A glutamate on a helix of Virulence activator alpha, from Micromonospora pisi, sits between two arginines of the antibody Fv we start with, pairing its charge with both. Nearby, an exposed phenylalanine and tryptophan of the target offer nonpolar surface.

Target sequence: MNSADPQRMAAVYRSLAEQAAATLTAFEEELDWMRAEGYDDTTHPKFGNYAVLRFGVESQRVMREWTSWLASRL

Starting Fv: VH: EVQLVESGGGLVQPGGSLRLSCAASGFTFSDYAIHWVRQAPGKGLEWVARILIIFGAPRYADSVKGRFTISADTSKNTAYLQMNSLRAEDTAVYYCAKSLIWGGMTIMDVWGQGTLVTVSS VL: DIQMTQSPSSLSASVGDRVTITCRASQDISADGRNYLAWYQQKPGKAPKLLIYWADNLESGVPSRFSGSGSGTDFTLTISSLQPEDFATYYCQQYRKVPWTFGQGTKVEIK

The predicted pose of the binder on its target:
């Protein structure tokens, strides 16, 4: 956090939250598709791909939550 | 300086195989998806396949499932389309295009020049 | 799959004319307050060029005479004053759900 105008900073963090929400929508749909294809079975050759996408989903949830929180406090 | 360059097109007989390459430069390859989009002579655009590079997650149009395989080599910043069991209706200019995978910006913002695949006896 | 239908399939217009092309999706292509609709321009022998994304956002470097509008299933590309370099084929494309699909294209020709 720096000394920039708080209203400009709040708008930046709201924009980042919106970007994270849009990313999350796309990643969750891909994750649903991977589960339907059986990638979430640890014996599946593509289980590693599922695991990395699952990390992607969790990271975007944290990003959305944190940026939304910060924007609301500014 | 962002570029995509396709190569590997040519004349091939029905039932044959061909491998297309899409060499990328000027951007962080793993942040993107690579798509293949084809255009038959005098026709519109048809999305063929894409791969989410970081996740190794391929998806295909129904018309090519089981015959085409999209892959990527991050060490070479290159995506590939392996085309097997080629048919006359696969004749097209094949474009590769990139889309970002973050921020909902999953649009194809940069396209290559295209490479022609002709499937003919 | 989401089918994209453009209208008209072709049109003839003069330099300076206002041109409107419509695109209809077979199902709603919105999520998170955004419409997942892009417009592309393609000139003969060239790759498609992105004009508009999220239905109404102009891509960097695209002239301001191009604009997009619409929501849900019904979308419009407008060229406010047609220029000689705008004679091309235009495609809409949904990127809401795999497989990504294009409209059949609208050819804009000089009258």

Every structure here, and every gain, loss or tie, is a computational estimate rather than a measurement. Numbering runs sequentially along each chain. Antibody residues are marked VH or VL, and unmarked residues belong to the target. Each mutant is made from, and compared with, the best design so far, the incumbent.

## VH position 102

VH Trp102, in CDR-H3, rests against Thr23, Phe27 and Gln60. What happens with VH p.Trp102Gln?

The modelled interface deteriorates, and the mutant cannot be placed reliably on the target. Glutamine can form hydrogen bonds, but probably cannot replace the broad ring surface offered to Phe27.

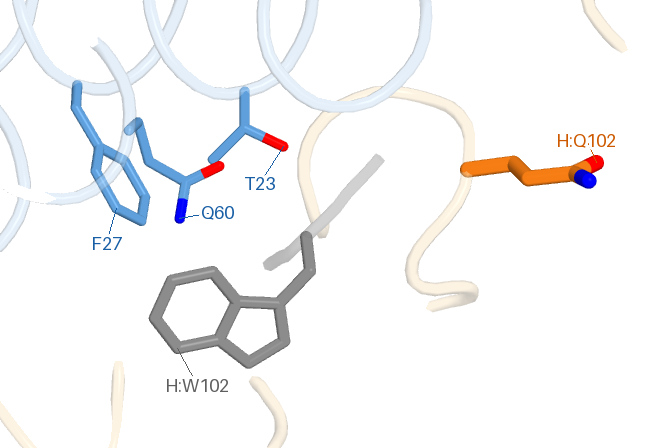
VH p.Trp102Gln, overlaid on the earlier design's pose beside Thr23, Phe27 and Gln60, with the old side chain gray, the new one orange and target residues blue. Each close-up shows one of several predicted models, with close polar atoms joined by dashes; the description keeps to bonds found in a majority of the models.

## VL positions 31 and 32

In CDR-L1, VL Ala31 grazes Thr25, while VL Asp32 hydrogen-bonds to it. How do VL p.Ala31Leu and VL p.Asp32Leu fare together?

The calculation strongly favors the pair, which becomes the incumbent. VL Leu31 packs against Thr25 and VL Leu32 against Ala21, while the salt bridge from VL Arg34 to Glu18 disappears. Covering these small helix residues with nonpolar side chains seems to outweigh the lost polar bonds, though neither edit can claim the credit alone.

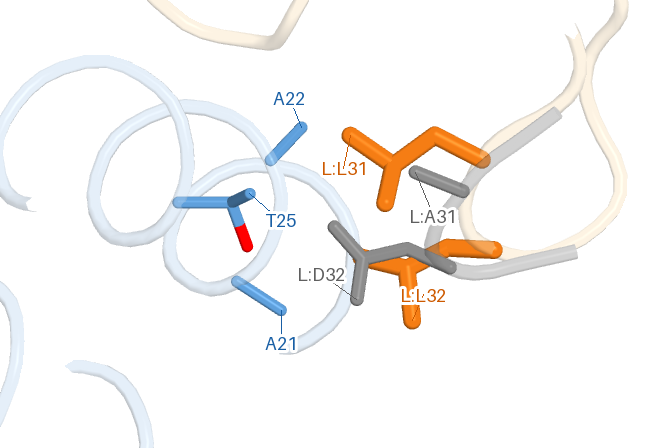
VL p.Ala31Leu and VL p.Asp32Leu with Ala21, Ala22 and Thr25.

## VH position 59

VH Arg59, in CDR-H2, forms a salt bridge with Glu30 and lies against both that residue and Trp33. Can glutamine do the job, in VH p.Arg59Gln?

This edit is heavily disfavored, and no dependable pose emerges. Shorter and neutral, glutamine presumably gives up both the charge pairing and the reach along the tryptophan.

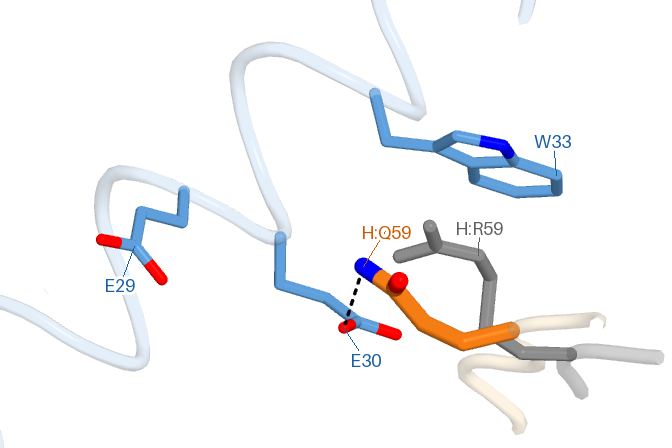
VH p.Arg59Gln near Glu29, Glu30 and Trp33.

## VL position 36

VL Tyr36, in CDR-L1, only brushes Ala22. What comes of removing its hydroxyl with VL p.Tyr36Phe?

The modelled interface deteriorates sharply. The phenylalanine still brushes Ala22, and new packing even appears, VH Pro58 on Trp33 and VL Leu31 on Ala22. These contacts do not explain the loss.

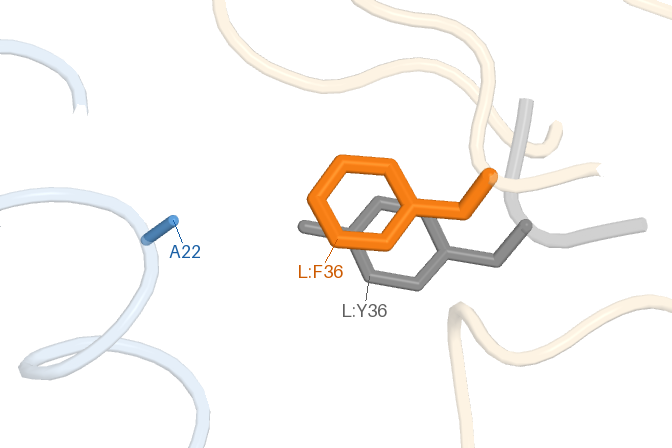
VL p.Tyr36Phe beside Ala22.

## VH position 57

VH Ala57, in CDR-H2, sits against Glu30. What does adding a hydroxyl do, in VH p.Ala57Ser?

The modelled interface improves, and this mutant takes over as incumbent. Serine keeps the packing and adds a hydrogen bond to Glu30, while neighboring VH Pro58 settles onto Trp33. A small donor likely suits the carboxylate because it needs little extra room.

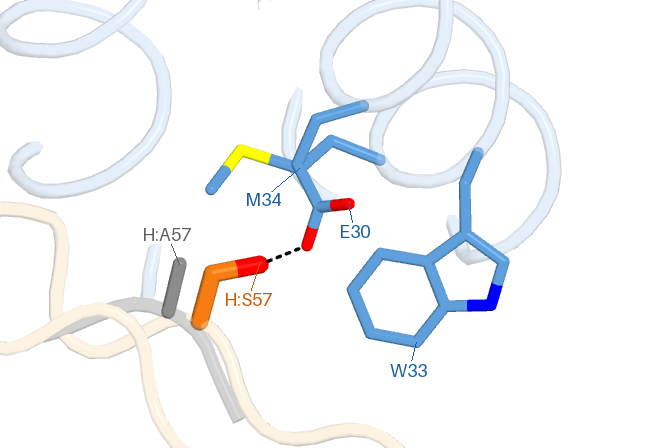
VH p.Ala57Ser with Glu30, Trp33 and Met34.

## VH position 56

VH Gly56, in the same loop, makes glancing contact with Asn49. How does a branched side chain fare, in VH p.Gly56Val?

The calculation is essentially indifferent, so the incumbent stays. Valine skims Lys46 and Asn49, and VH Pro58 no longer packs against Trp33. There appears to be room here, but little to grip.

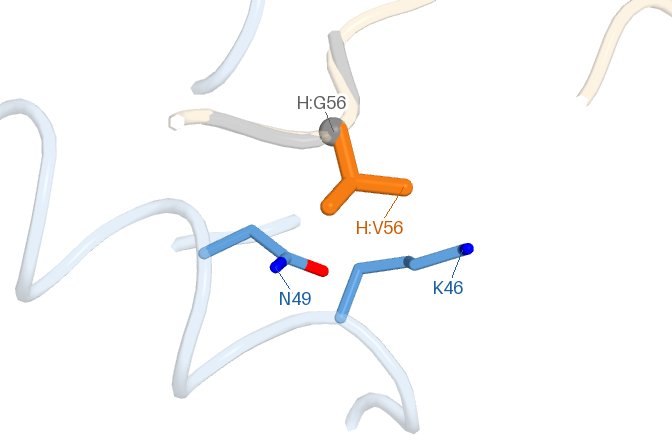
VH p.Gly56Val near Lys46 and Asn49.

## VH position 55

VH Phe55, also in CDR-H2, nestles against Phe27, Val52 and Leu53, and its backbone hydrogen-bonds to Asn49. What follows from VH p.Phe55Pro?

The calculation strongly disfavors it and finds no convincing placement. Proline removes the aromatic ring from a hydrophobic patch, restricts the backbone and lacks an amide hydrogen; any of these could contribute.

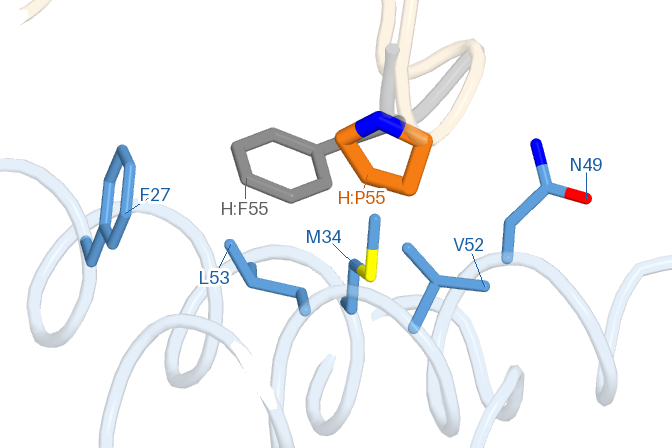
VH p.Phe55Pro with Phe27, Met34, Asn49, Val52 and Leu53.

## VH position 103 and VL position 32

VH Gly103, in CDR-H3, makes a backbone hydrogen bond to Thr23, and VL Leu32 covers Ala21. What if VH p.Gly103Leu is combined with VL p.Leu32Asn?

A large deterioration of the modelled interface follows. VH Leu103 keeps the bond and reaches Gln19, and the backbone of VH Gly104 also bonds to Thr23. However, VL Asn32 leaves Ala21 and merely grazes Thr25, VH Trp102 loses its packing on Thr23, and VH Pro58 its packing on Trp33. Lost nonpolar contact may outweigh the gains, but we cannot divide the blame between the edits.

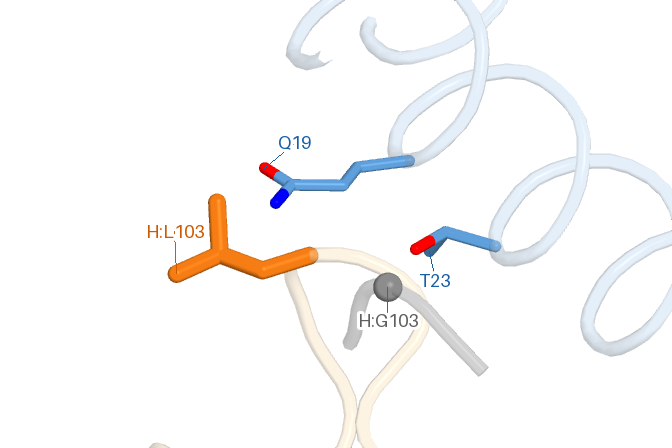
VH p.Gly103Leu beside Gln19 and Thr23.

## VH position 58

VH Pro58, in CDR-H2, leans on Trp33. How does an aromatic neighbor for that tryptophan fare, in VH p.Pro58Tyr?

The mutant is disfavored by a wide margin. Tyrosine makes only faint contact with Trp33 and Lys46. Since the proline's packing was lost earlier without evident cost, its likelier contribution is to shape the loop between VH Ser57 and VH Arg59.

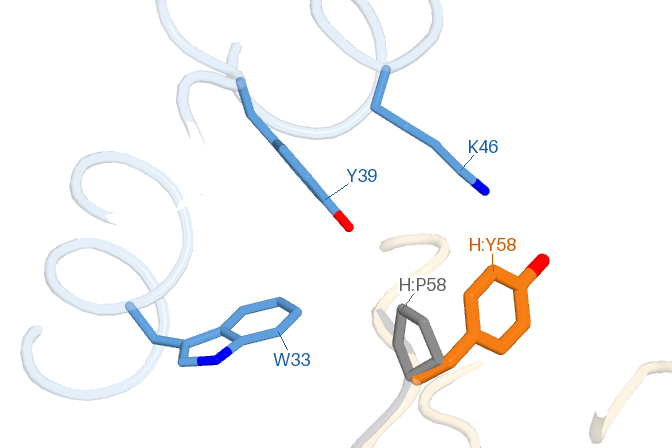
VH p.Pro58Tyr with Trp33, Tyr39 and Lys46.

## VH position 103 and VL position 31

VH Gly103 bonds to Thr23 through its backbone, and VL Leu31 lies against Thr25. What do VH p.Gly103Ser and VL p.Leu31Trp do together?

The modelled interface deteriorates badly, and the pose becomes uncertain. Tryptophan may be too bulky beside Thr25, or serine may disturb a turn that needs glycine; this mutant cannot tell us which.

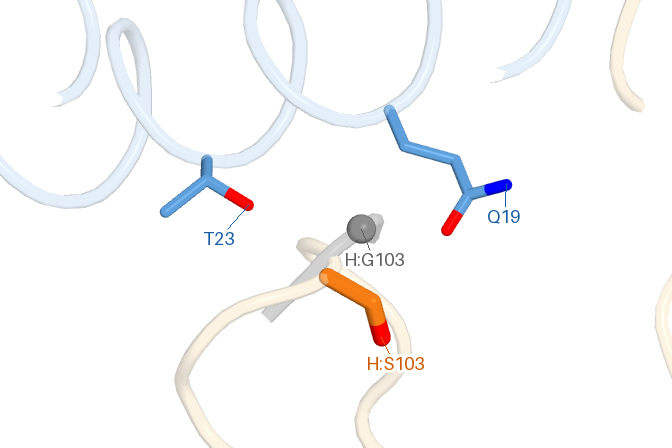
VH p.Gly103Ser near Gln19 and Thr23.

## VH position 54

VH Ile54, in CDR-H2, lies at the fringe of Val52. Does trimming one carbon, with VH p.Ile54Val, make a difference?

The modelled interface is about level with the incumbent's, and the edit is not kept. Valine makes the same light contact, suggesting that the extra carbon does little at this edge.

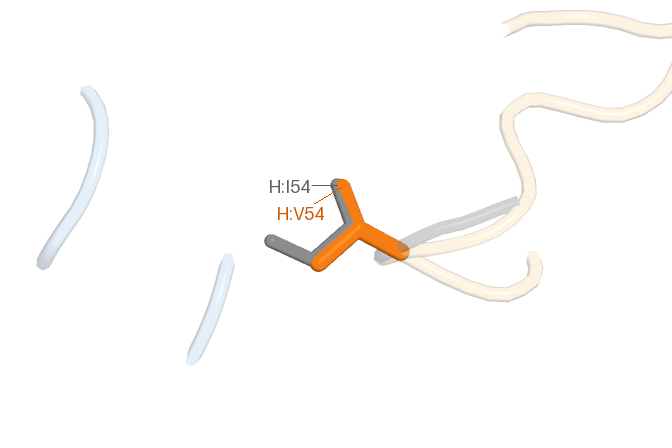
A close-up of VH p.Ile54Val, with no target residue near enough to be drawn.

## VH position 57 again

VH Ser57 both touches Glu30 and hydrogen-bonds to it. Where does VH p.Ser57Gly leave us?

With a mutant that the calculation markedly disfavors. Glycine only skirts Glu30, Trp33 and Met34. The series suggests two roles for this side chain: alanine packs, serine packs and bonds, and glycine does neither and may also loosen the loop.

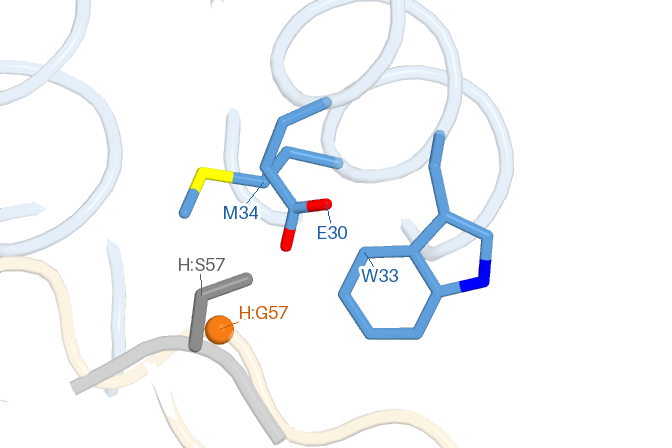
VH p.Ser57Gly with Glu30, Trp33 and Met34.

## VH position 103 alone

VH Gly103 has no side chain and meets Thr23 through a backbone bond. What is the effect of VH p.Gly103Phe by itself?

The modelled interface deteriorates, even though phenylalanine retains that bond and packs against Gln19. Contacts alone do not account for this. Perhaps the loop needs glycine's backbone freedom, which would also fit the leucine and serine mutants, although both carried another edit.

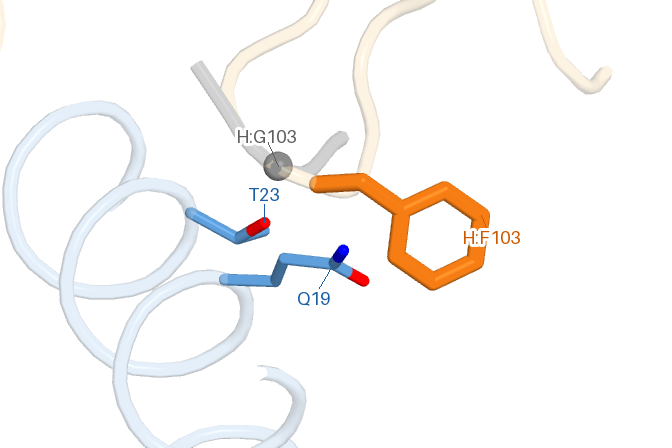
VH p.Gly103Phe beside Gln19 and Thr23.

## VH positions 101 and 102

VH Ile101 presses on Phe27, as does VH Trp102, which also meets Thr23 and Gln60. How does CDR-H3 respond to VH p.Ile101Pro with VH p.Trp102Tyr?

The pair is strongly disfavored, and the calculation cannot settle on a pose. Both edits shrink the surface facing Phe27, and proline may also bend the loop. Whether tyrosine alone would serve remains open.

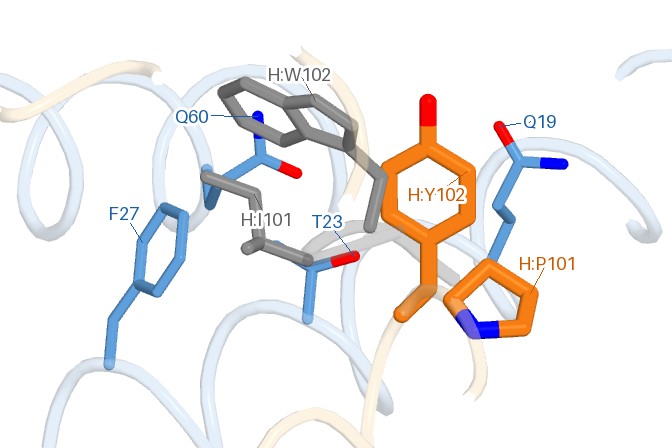
VH p.Ile101Pro and VH p.Trp102Tyr with Gln19, Thr23, Phe27 and Gln60.

## VH position 100

VH Leu100, in CDR-H3, has no consistent contact with the target. What should we expect of VH p.Leu100Tyr?

The calculation favors this mutant, making it the incumbent. Tyrosine has no consistent target contact either, so the contacts leave the gain unexplained. It might brace the loop from within the antibody, but that is conjecture.

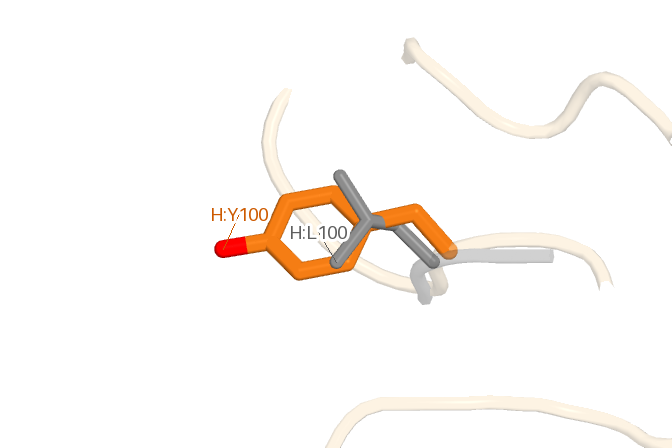
A close-up of VH p.Leu100Tyr, with no target residue near enough to be drawn.

## What does this target want?

The best design overall carries VL p.Ala31Leu, VL p.Asp32Leu, VH p.Ala57Ser and VH p.Leu100Tyr. Its modelled interface is greatly improved over the start and is predicted with confidence, though real binding remains unknown.

Final Fv: VH: EVQLVESGGGLVQPGGSLRLSCAASGFTFSDYAIHWVRQAPGKGLEWVARILIIFGSPRYADSVKGRFTISADTSKNTAYLQMNSLRAEDTAVYYCAKSYIWGGMTIMDVWGQGTLVTVSS VL: DIQMTQSPSSLSASVGDRVTITCRASQDISLLGRNYLAWYQQKPGKAPKLLIYWADNLESGVPSRFSGSGSGTDFTLTISSLQPEDFATYYCQQYRKVPWTFGQGTKVEIK

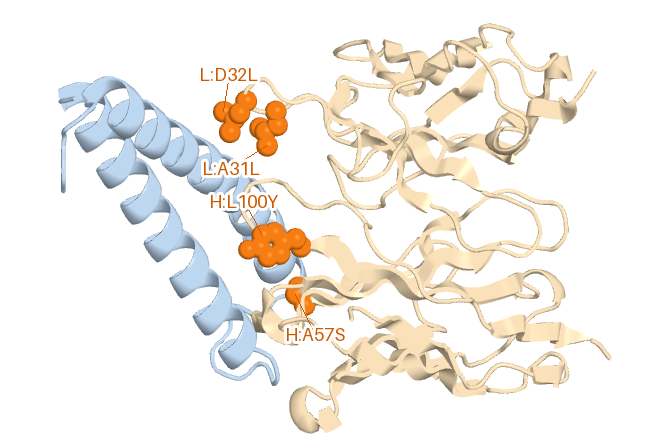
The whole final complex, with the target pale blue, the antibody pale orange and side chains that differ from the start as orange spheres.

Around Glu30, the predictions favor positive charge and a small hydrogen-bond donor: VH Arg59, which also covers Trp33, and VH Ser57. The salt bridges from VH Arg50 to Glu30 and VL Arg96 to Glu29, and the packing of VH Leu52 on Glu30, persist but are untested.

Around Phe27, they favor large hydrophobic side chains: VH Phe55, which extends to Val52 and Leu53, and VH Trp102 with VH Ile101 beside it. Over Thr25 and Ala21, they favor the leucine pair at VL 31 and 32. They also prefer VH Pro58, VH Tyr100, VH Gly103 and VL Tyr36, for reasons the contacts do not settle, while VH 54 and 56 tolerate valine without gain.

The predictions argue against removing the charge at VH 59, stripping the side chain from VH 57, shrinking the cover over Phe27, or adding bulk at VH 103 merely to gain a contact.